# Recognition of a bacterial DUF1902 protein by an antibody Fv

The target was a bacterial protein containing a DUF1902 domain. Its binding site combined strands rich in acidic residues, adjoining loops, and a helical surface bearing methionine and leucine side chains.

Target sequence: MSAMQKPLLIRVEWDEEAAVWSADSDDIPGLATEASTVDDLTDKLKQMIPELLVLNGIHLAGDIAYEILIRRFDSISAHAA

Starting Fv: VH: QVQLQQSGPELVRPGASVKMSCKASGYTFTRHDMHWVKQRPGQALEWIGMIKPEDGETTLNQKFRGKATLNVDKSSNTAYMQLSSLTSEDSAVYYCARSRPFIKYWGQGTTLTVSS VL: DIQMTQSPASLSASVGETVTITCRASENIGYMLTWYQQKQGKSPQLLVYNAYMLKEGVPSRFSGSGSGTQFSLKINSLQPEDFGGYFCQHYLKKHYTFGGGTKLEVK

The two are predicted to dock like this:
Amino acid sequence: MSAMQKPLLIRVEWDEEAAVWSADSDDIPGLATEASTVDDLTDKLKQMIPELLVLNGIHLAGDIAYEILIRRFDSISAHAA
Amino acid sequence: QVQLQQSGPELVRPGASVKMSCKASGYTFTRHDMHWVKQRPGQALEWIGMIKPEDGETTLNQKFRGKATLNVDKSSNTAYMQLSSLTSEDSAVYYCARSRPFIKYWGQGTTLTVSS
Amino acid sequence: DIQMTQSPASLSASVGETVTITCRASENIGYMLTWYQQKQGKSPQLLVYNAYMLKEGVPSRFSGSGSGTQFSLKINSLQPEDFGGYFCQHYLKKHYTFGGGTKLEVK
């Protein structure tokens, strides 16, 4: 029976100056990565999360649940061009 | 653009305290951690500690416990570091830097001179 | 605390040469290591994160490698603007220790 556990939270934010998506997590110490697309970012995260959990001595039973929260602020003109 | 604007140079006497500031702009202040780093002339960078602006939680390099105190003011997007019981060994450039979790952006530095 | 040992402390090279700078961690830090460049009188600038990931905009002549306890920064075909200071740093467990630095000087 899988243990009831809360998803590990991954925060993803757009870095306007670098034009990349940046990821980090309070639940996974040392998790840091960036990519130009969310798909590439997600591929990196899938590889990094298990390694970082082991390195931090975090043991989770069963499948590892994680949640990606993506935030991007933008604005649009109210005028017709 | 991300900008970390540090307070100006300080000239102080041994035994005094000093408080320097780092005003952040161009990003959501509470979403990133703020670091302080020491560099004496011609020497290596030395990590002092970090503070999480959202709740004020701090982590200090053990070498700086009792020496450095970190604070933030969320209403002004400003981080502060106070150094106490100053000696000539505290004369250095001090940087603030933003991370989560690696340091990516640095302030311009604040020069502290402790002279008798 | 995790200690970072960086070598060499000083390095002389000519434009066009290839150089390698190393860092050793006192315990396994995985790939949670950054490299910074610091030109004289300036703030440090990020070059590499996650041991091997080049920051956007950094020239491809820079490359990072390694994991665990042994790491390298390689600079192929040195350019005049590459001379200056280089530092490694780990970021495991919210402790941030810098290496002692390498001064890269023109021969």

Every structure and effect described here was computed, and none was measured. Antibody residues are marked HC (heavy chain) or LC (light chain) and numbered sequentially along each chain, rather than by an antibody scheme. Unmarked residues belong to the target.

## The CDR-H3 arginine and the LC loops

In trial 1, HC R100A with LC M32E was predicted to disfavor binding. HC R100 had formed a salt bridge with D24, while LC M32 had rested against G30 and L52. The variant yielded no reliable pose. Losing an ion pair or placing a carboxylate beside a leucine could each have been responsible, and the starting design was kept.

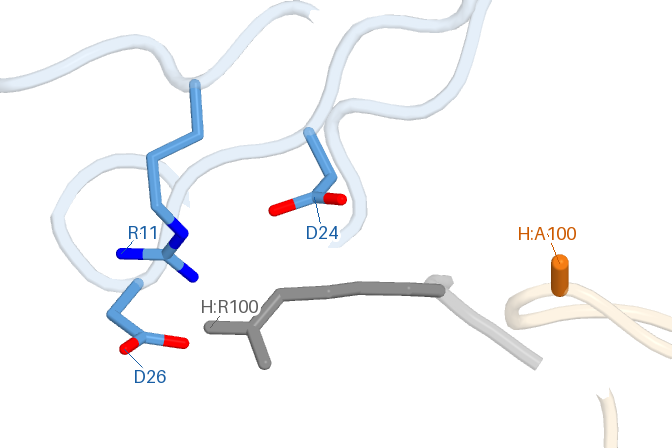
HC R100A near target R11, D24 and D26, with the old side chain gray, the new one orange and target residues blue. Here and below, any dashes link polar atoms that lie close in one sampled model; the discussion ignores those that don't recur across predictions.

The CDR-L2 substitution LC E56F, in trial 2, strengthened predicted binding. The glutamate had only grazed A18 and E34, whereas the phenylalanine packed against A18. Exchanging a negative charge near an acidic surface for a nonpolar ring probably helped. Although LC Y31 lost contact with M48 and LC M53 with K44, this became the best design so far.

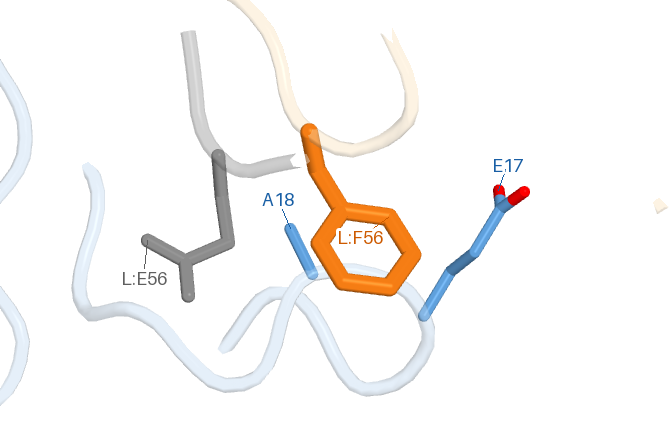
LC E56F near target E17 and A18.

With LC N28R in trial 3, predicted recognition of the target continued essentially unaltered. The asparagine had lain against L55, which the arginine hardly reached. That contact apparently mattered little, and the substitution was not retained.

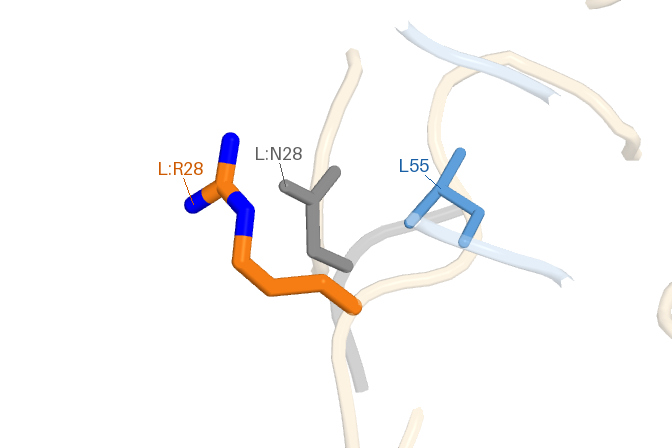
LC N28R near target L55.

In trial 4, the LC N50Y variant far outperformed the best design so far in predicted binding. The asparagine had hydrogen-bonded to T33 and the A32 backbone. The tyrosine instead lay against M48, E51 and L52 on the helix and hydrogen-bonded to E51. It plausibly suited this mixed surface by covering nonpolar side chains with its ring while offering a hydroxyl to the acid. Elsewhere, LC M32 reached L55 and HC K52 lost its salt bridge with D26. The substitution was carried forward alongside LC E56F.

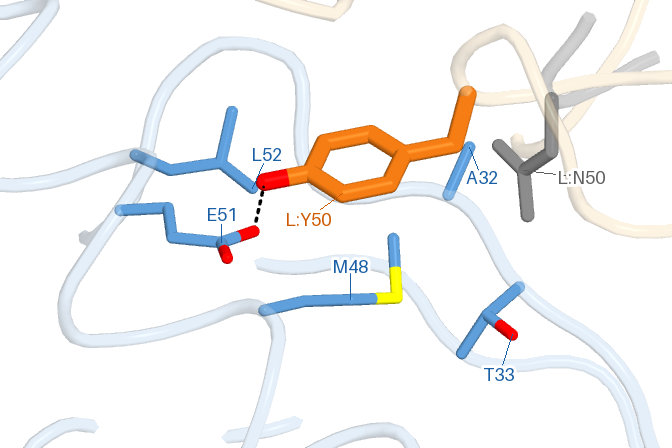
LC N50Y near target A32, T33, M48, E51 and L52.

## CDR-H3, CDR-L3 and CDR-H1

Introducing HC F102R and HC K104H in trial 5 brought a predicted improvement in binding. HC F102 had lain across A32, T33 and E34. The arginine kept the A32 contact, hydrogen-bonded to its backbone and formed a salt bridge with E34. Meanwhile, HC K104 had paired with D15 and E34, but the histidine found no steady partner. Arginine seemed well matched to an exposed backbone beside an acid, although neither substitution was tested alone. Both were carried forward.

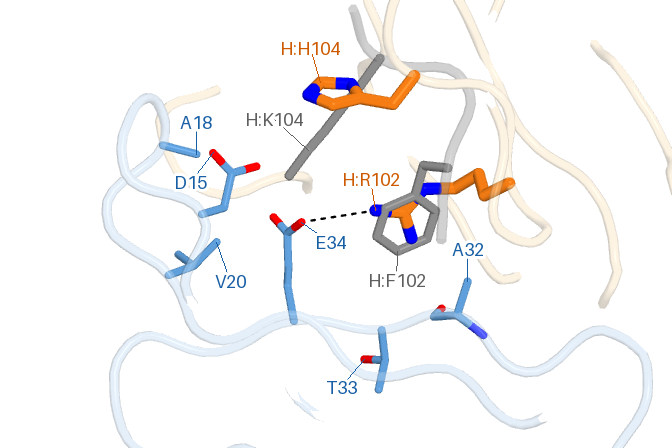
HC F102R and HC K104H near target D15, A32, T33 and E34.

Following HC S99K and HC R100K in trial 6, the complex showed severely impaired predicted binding. HC S99 had made no steady contact, while HC R100 had paired with D24 despite the like charge of R11 nearby. No dependable pose emerged. A long, charged replacement for serine may have disturbed the loop or compounded the loss of the arginine. Neither substitution was kept.

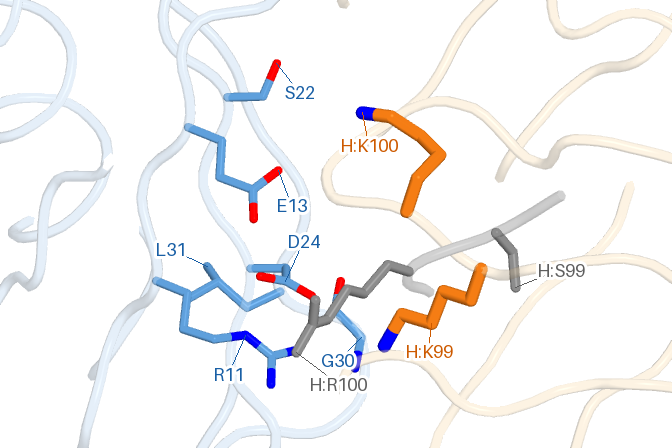
HC S99K and HC R100K near target R11, E13, S22 and D24.

In trial 7, LC Y91S with LC L92V, both in CDR-L3, strongly disfavored modelled binding. The tyrosine had covered G30 and hydrogen-bonded to its backbone, and the leucine had packed against L55. Both smaller replacements only brushed these partners. HC P101 also lost G30 and L31, and HC R102 lost its bond to A32, suggesting a wider loosening along the target loop. The pair was discarded.

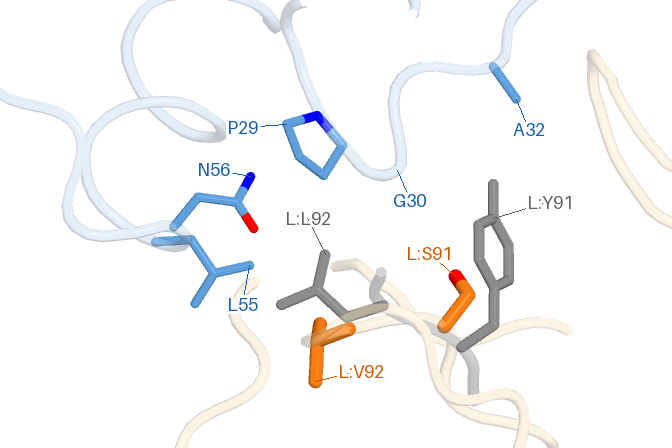
LC Y91S and LC L92V near target P29, G30 and L55.

Trial 8 combined HC R31K in CDR-H1 with LC L92V and greatly weakened predicted binding. HC R31 had formed a salt bridge with E13, whereas the lysine sat near the positive R11 without that bridge. The valine again fell short of L55, and LC Y91 lost its hydrogen bond. The recurrence cast suspicion on the valine, but it was never tested alone. Neither substitution was retained.

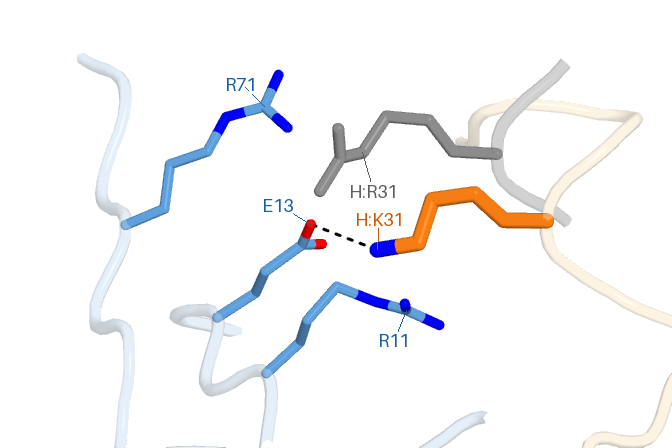
HC R31K near target R11, E13 and R71.

## The LC along the helix and strand

When LC G30L was made in trial 9, predicted recognition deteriorated sharply, and the glycine was kept. It had only skimmed L55, and the variant had no trustworthy pose. Contacts alone did not explain this, though CDR-L1 may have needed glycine's small size or backbone freedom.

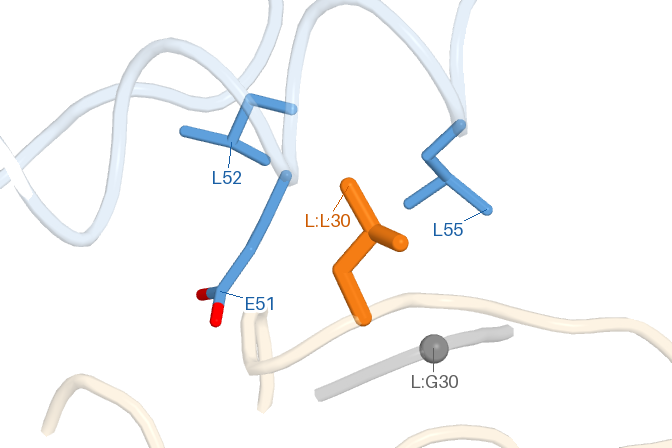
LC G30L laid onto the earlier design's pose, near target E51, L52 and L55.

The LC L92F variant of trial 10 underperformed the best design so far in predicted binding and was set aside. Phenylalanine packed against L55 as leucine had, but LC Y91 lost its bond to the G30 backbone and LC K55 its salt bridge with E34. The larger ring may have shifted the interface, suggesting that shape mattered as well as hydrophobicity.

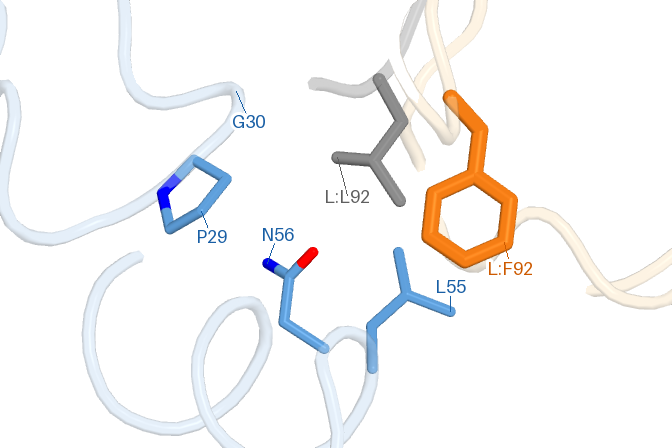
LC L92F near target P29, G30, L55 and N56.

Introducing LC Y49R in trial 11 produced a steep decline in predicted binding. This framework tyrosine had packed against T33 and E34 and hydrogen-bonded to T33, K44 and the E34 backbone. The arginine variant could not be placed reliably and was dropped. A flexible cation probably could not reproduce that arrangement, particularly beside the positive K44.

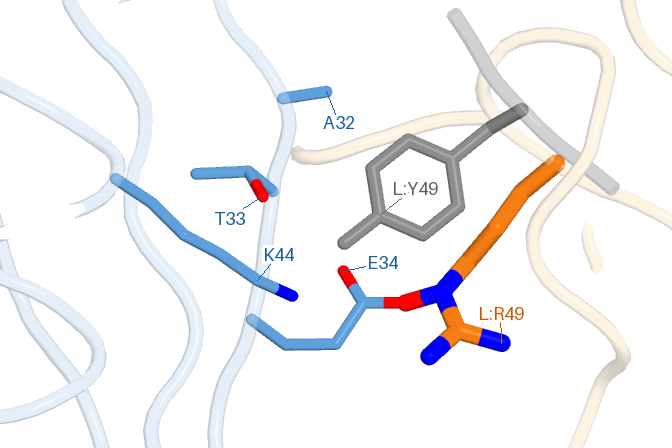
LC Y49R near target A32, T33, E34 and K44.

## The heavy-chain loops and the start of CDR-L2

Following HC Y105S in trial 12, the modelled complex showed greatly impaired binding, so the tyrosine stayed. It had hydrogen-bonded to D15, whereas serine made no steady contact, presumably because its hydroxyl could not reach. The backbone hydrogen bonds from HC R102 to A32 and from LC Y91 to G30 also disappeared.

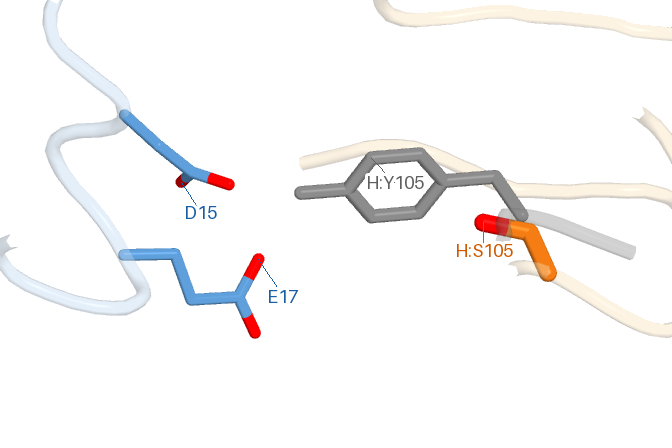
HC Y105S near target D15 and E17.

In trial 13, HC R100K alone was predicted to disfavor binding and was not retained. Lysine still touched D24 but lost the salt bridge. Positive charge was apparently insufficient without arginine's reach and broad guanidinium group. The decline was smaller than in trial 6, suggesting that HC S99K had added its own cost there.

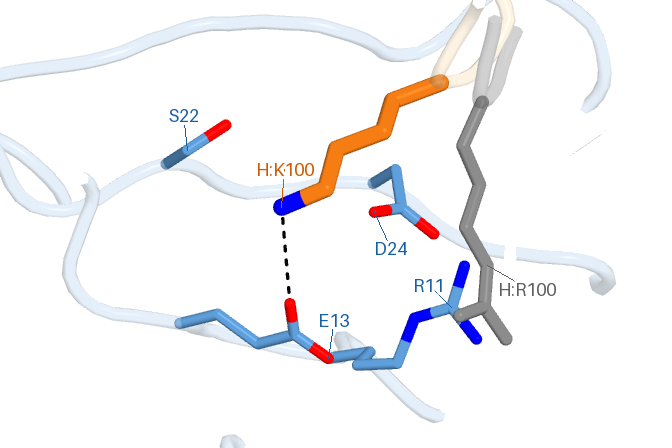
HC R100K near target R11, E13, S22 and D24.

The neighboring substitutions LC Y49R and LC Y50D, in trial 14, greatly weakened predicted binding. They removed both the tyrosine network around T33 and the ring against M48 and L52, and no credible pose remained. Aspartate seemed ill suited to facing E51, but LC Y49R alone had already been very damaging, so its contribution was unclear. Both tyrosines were kept.

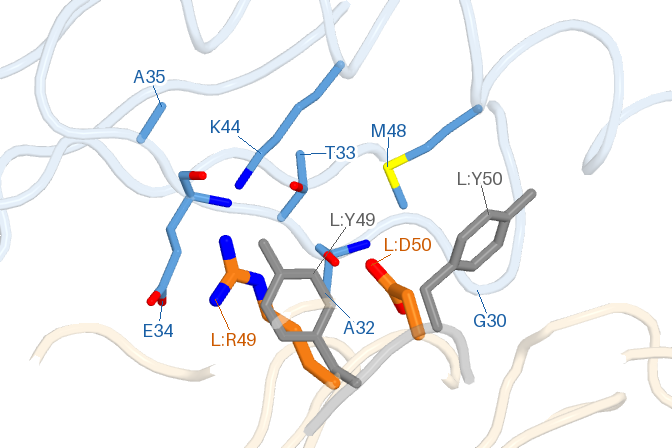
LC Y49R and LC Y50D laid onto the earlier design's pose, near target T33, E34, K44 and M48.

With HC H32N and LC Y49F in trial 15, predicted recognition deteriorated sharply. HC H32 had held no steady target contact in the best design so far, while phenylalanine lacked the hydrogen-bonding hydroxyl of LC Y49. The pose was again unresolved, and the pair was dropped. The missing hydroxyl was a plausible cause, but a structural role for the histidine could not be excluded.

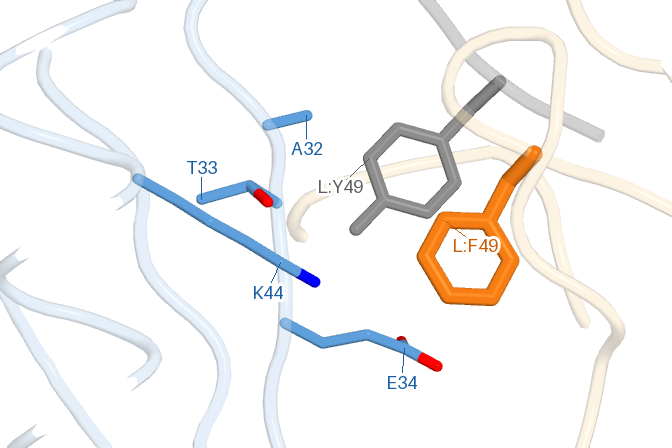
LC Y49F near target A32, T33, E34 and K44.

## The complete interface

The best design overall came from trial 5 and carried LC E56F, LC N50Y, HC F102R and HC K104H. Its predicted binding far exceeded that of the starting design, although the modelled interface was only moderately certain.

Final Fv: VH: QVQLQQSGPELVRPGASVKMSCKASGYTFTRHDMHWVKQRPGQALEWIGMIKPEDGETTLNQKFRGKATLNVDKSSNTAYMQLSSLTSEDSAVYYCARSRPRIHYWGQGTTLTVSS VL: DIQMTQSPASLSASVGETVTITCRASENIGYMLTWYQQKQGKSPQLLVYYAYMLKFGVPSRFSGSGSGTQFSLKINSLQPEDFGGYFCQHYLKKHYTFGGGTKLEVK

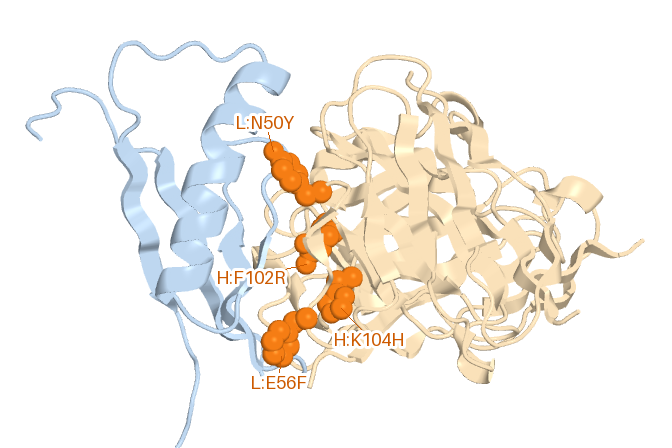
The whole final complex, with the target pale blue, the binder pale orange and side chains differing from the start as orange spheres.

Along the acidic strands, the predictions favored arginine at HC R100 facing D24, and tyrosines at HC Y105 facing D15 and LC Y49 facing T33 and E34. HC R31 against E13, HC R102 against E34 and LC Y91 over G30 also featured, though their support came from paired substitutions. At the helix, the predictions favored LC Y50 across M48, E51 and L52, with leucine at LC L92 against L55. Near A18 and V20, they preferred the ring of LC F56 to an acid.

The changes to avoid, on these predictions, were replacing HC R100 with lysine, shortening HC Y105, putting a positive charge at LC Y49, and adding bulk at LC G30 or LC L92.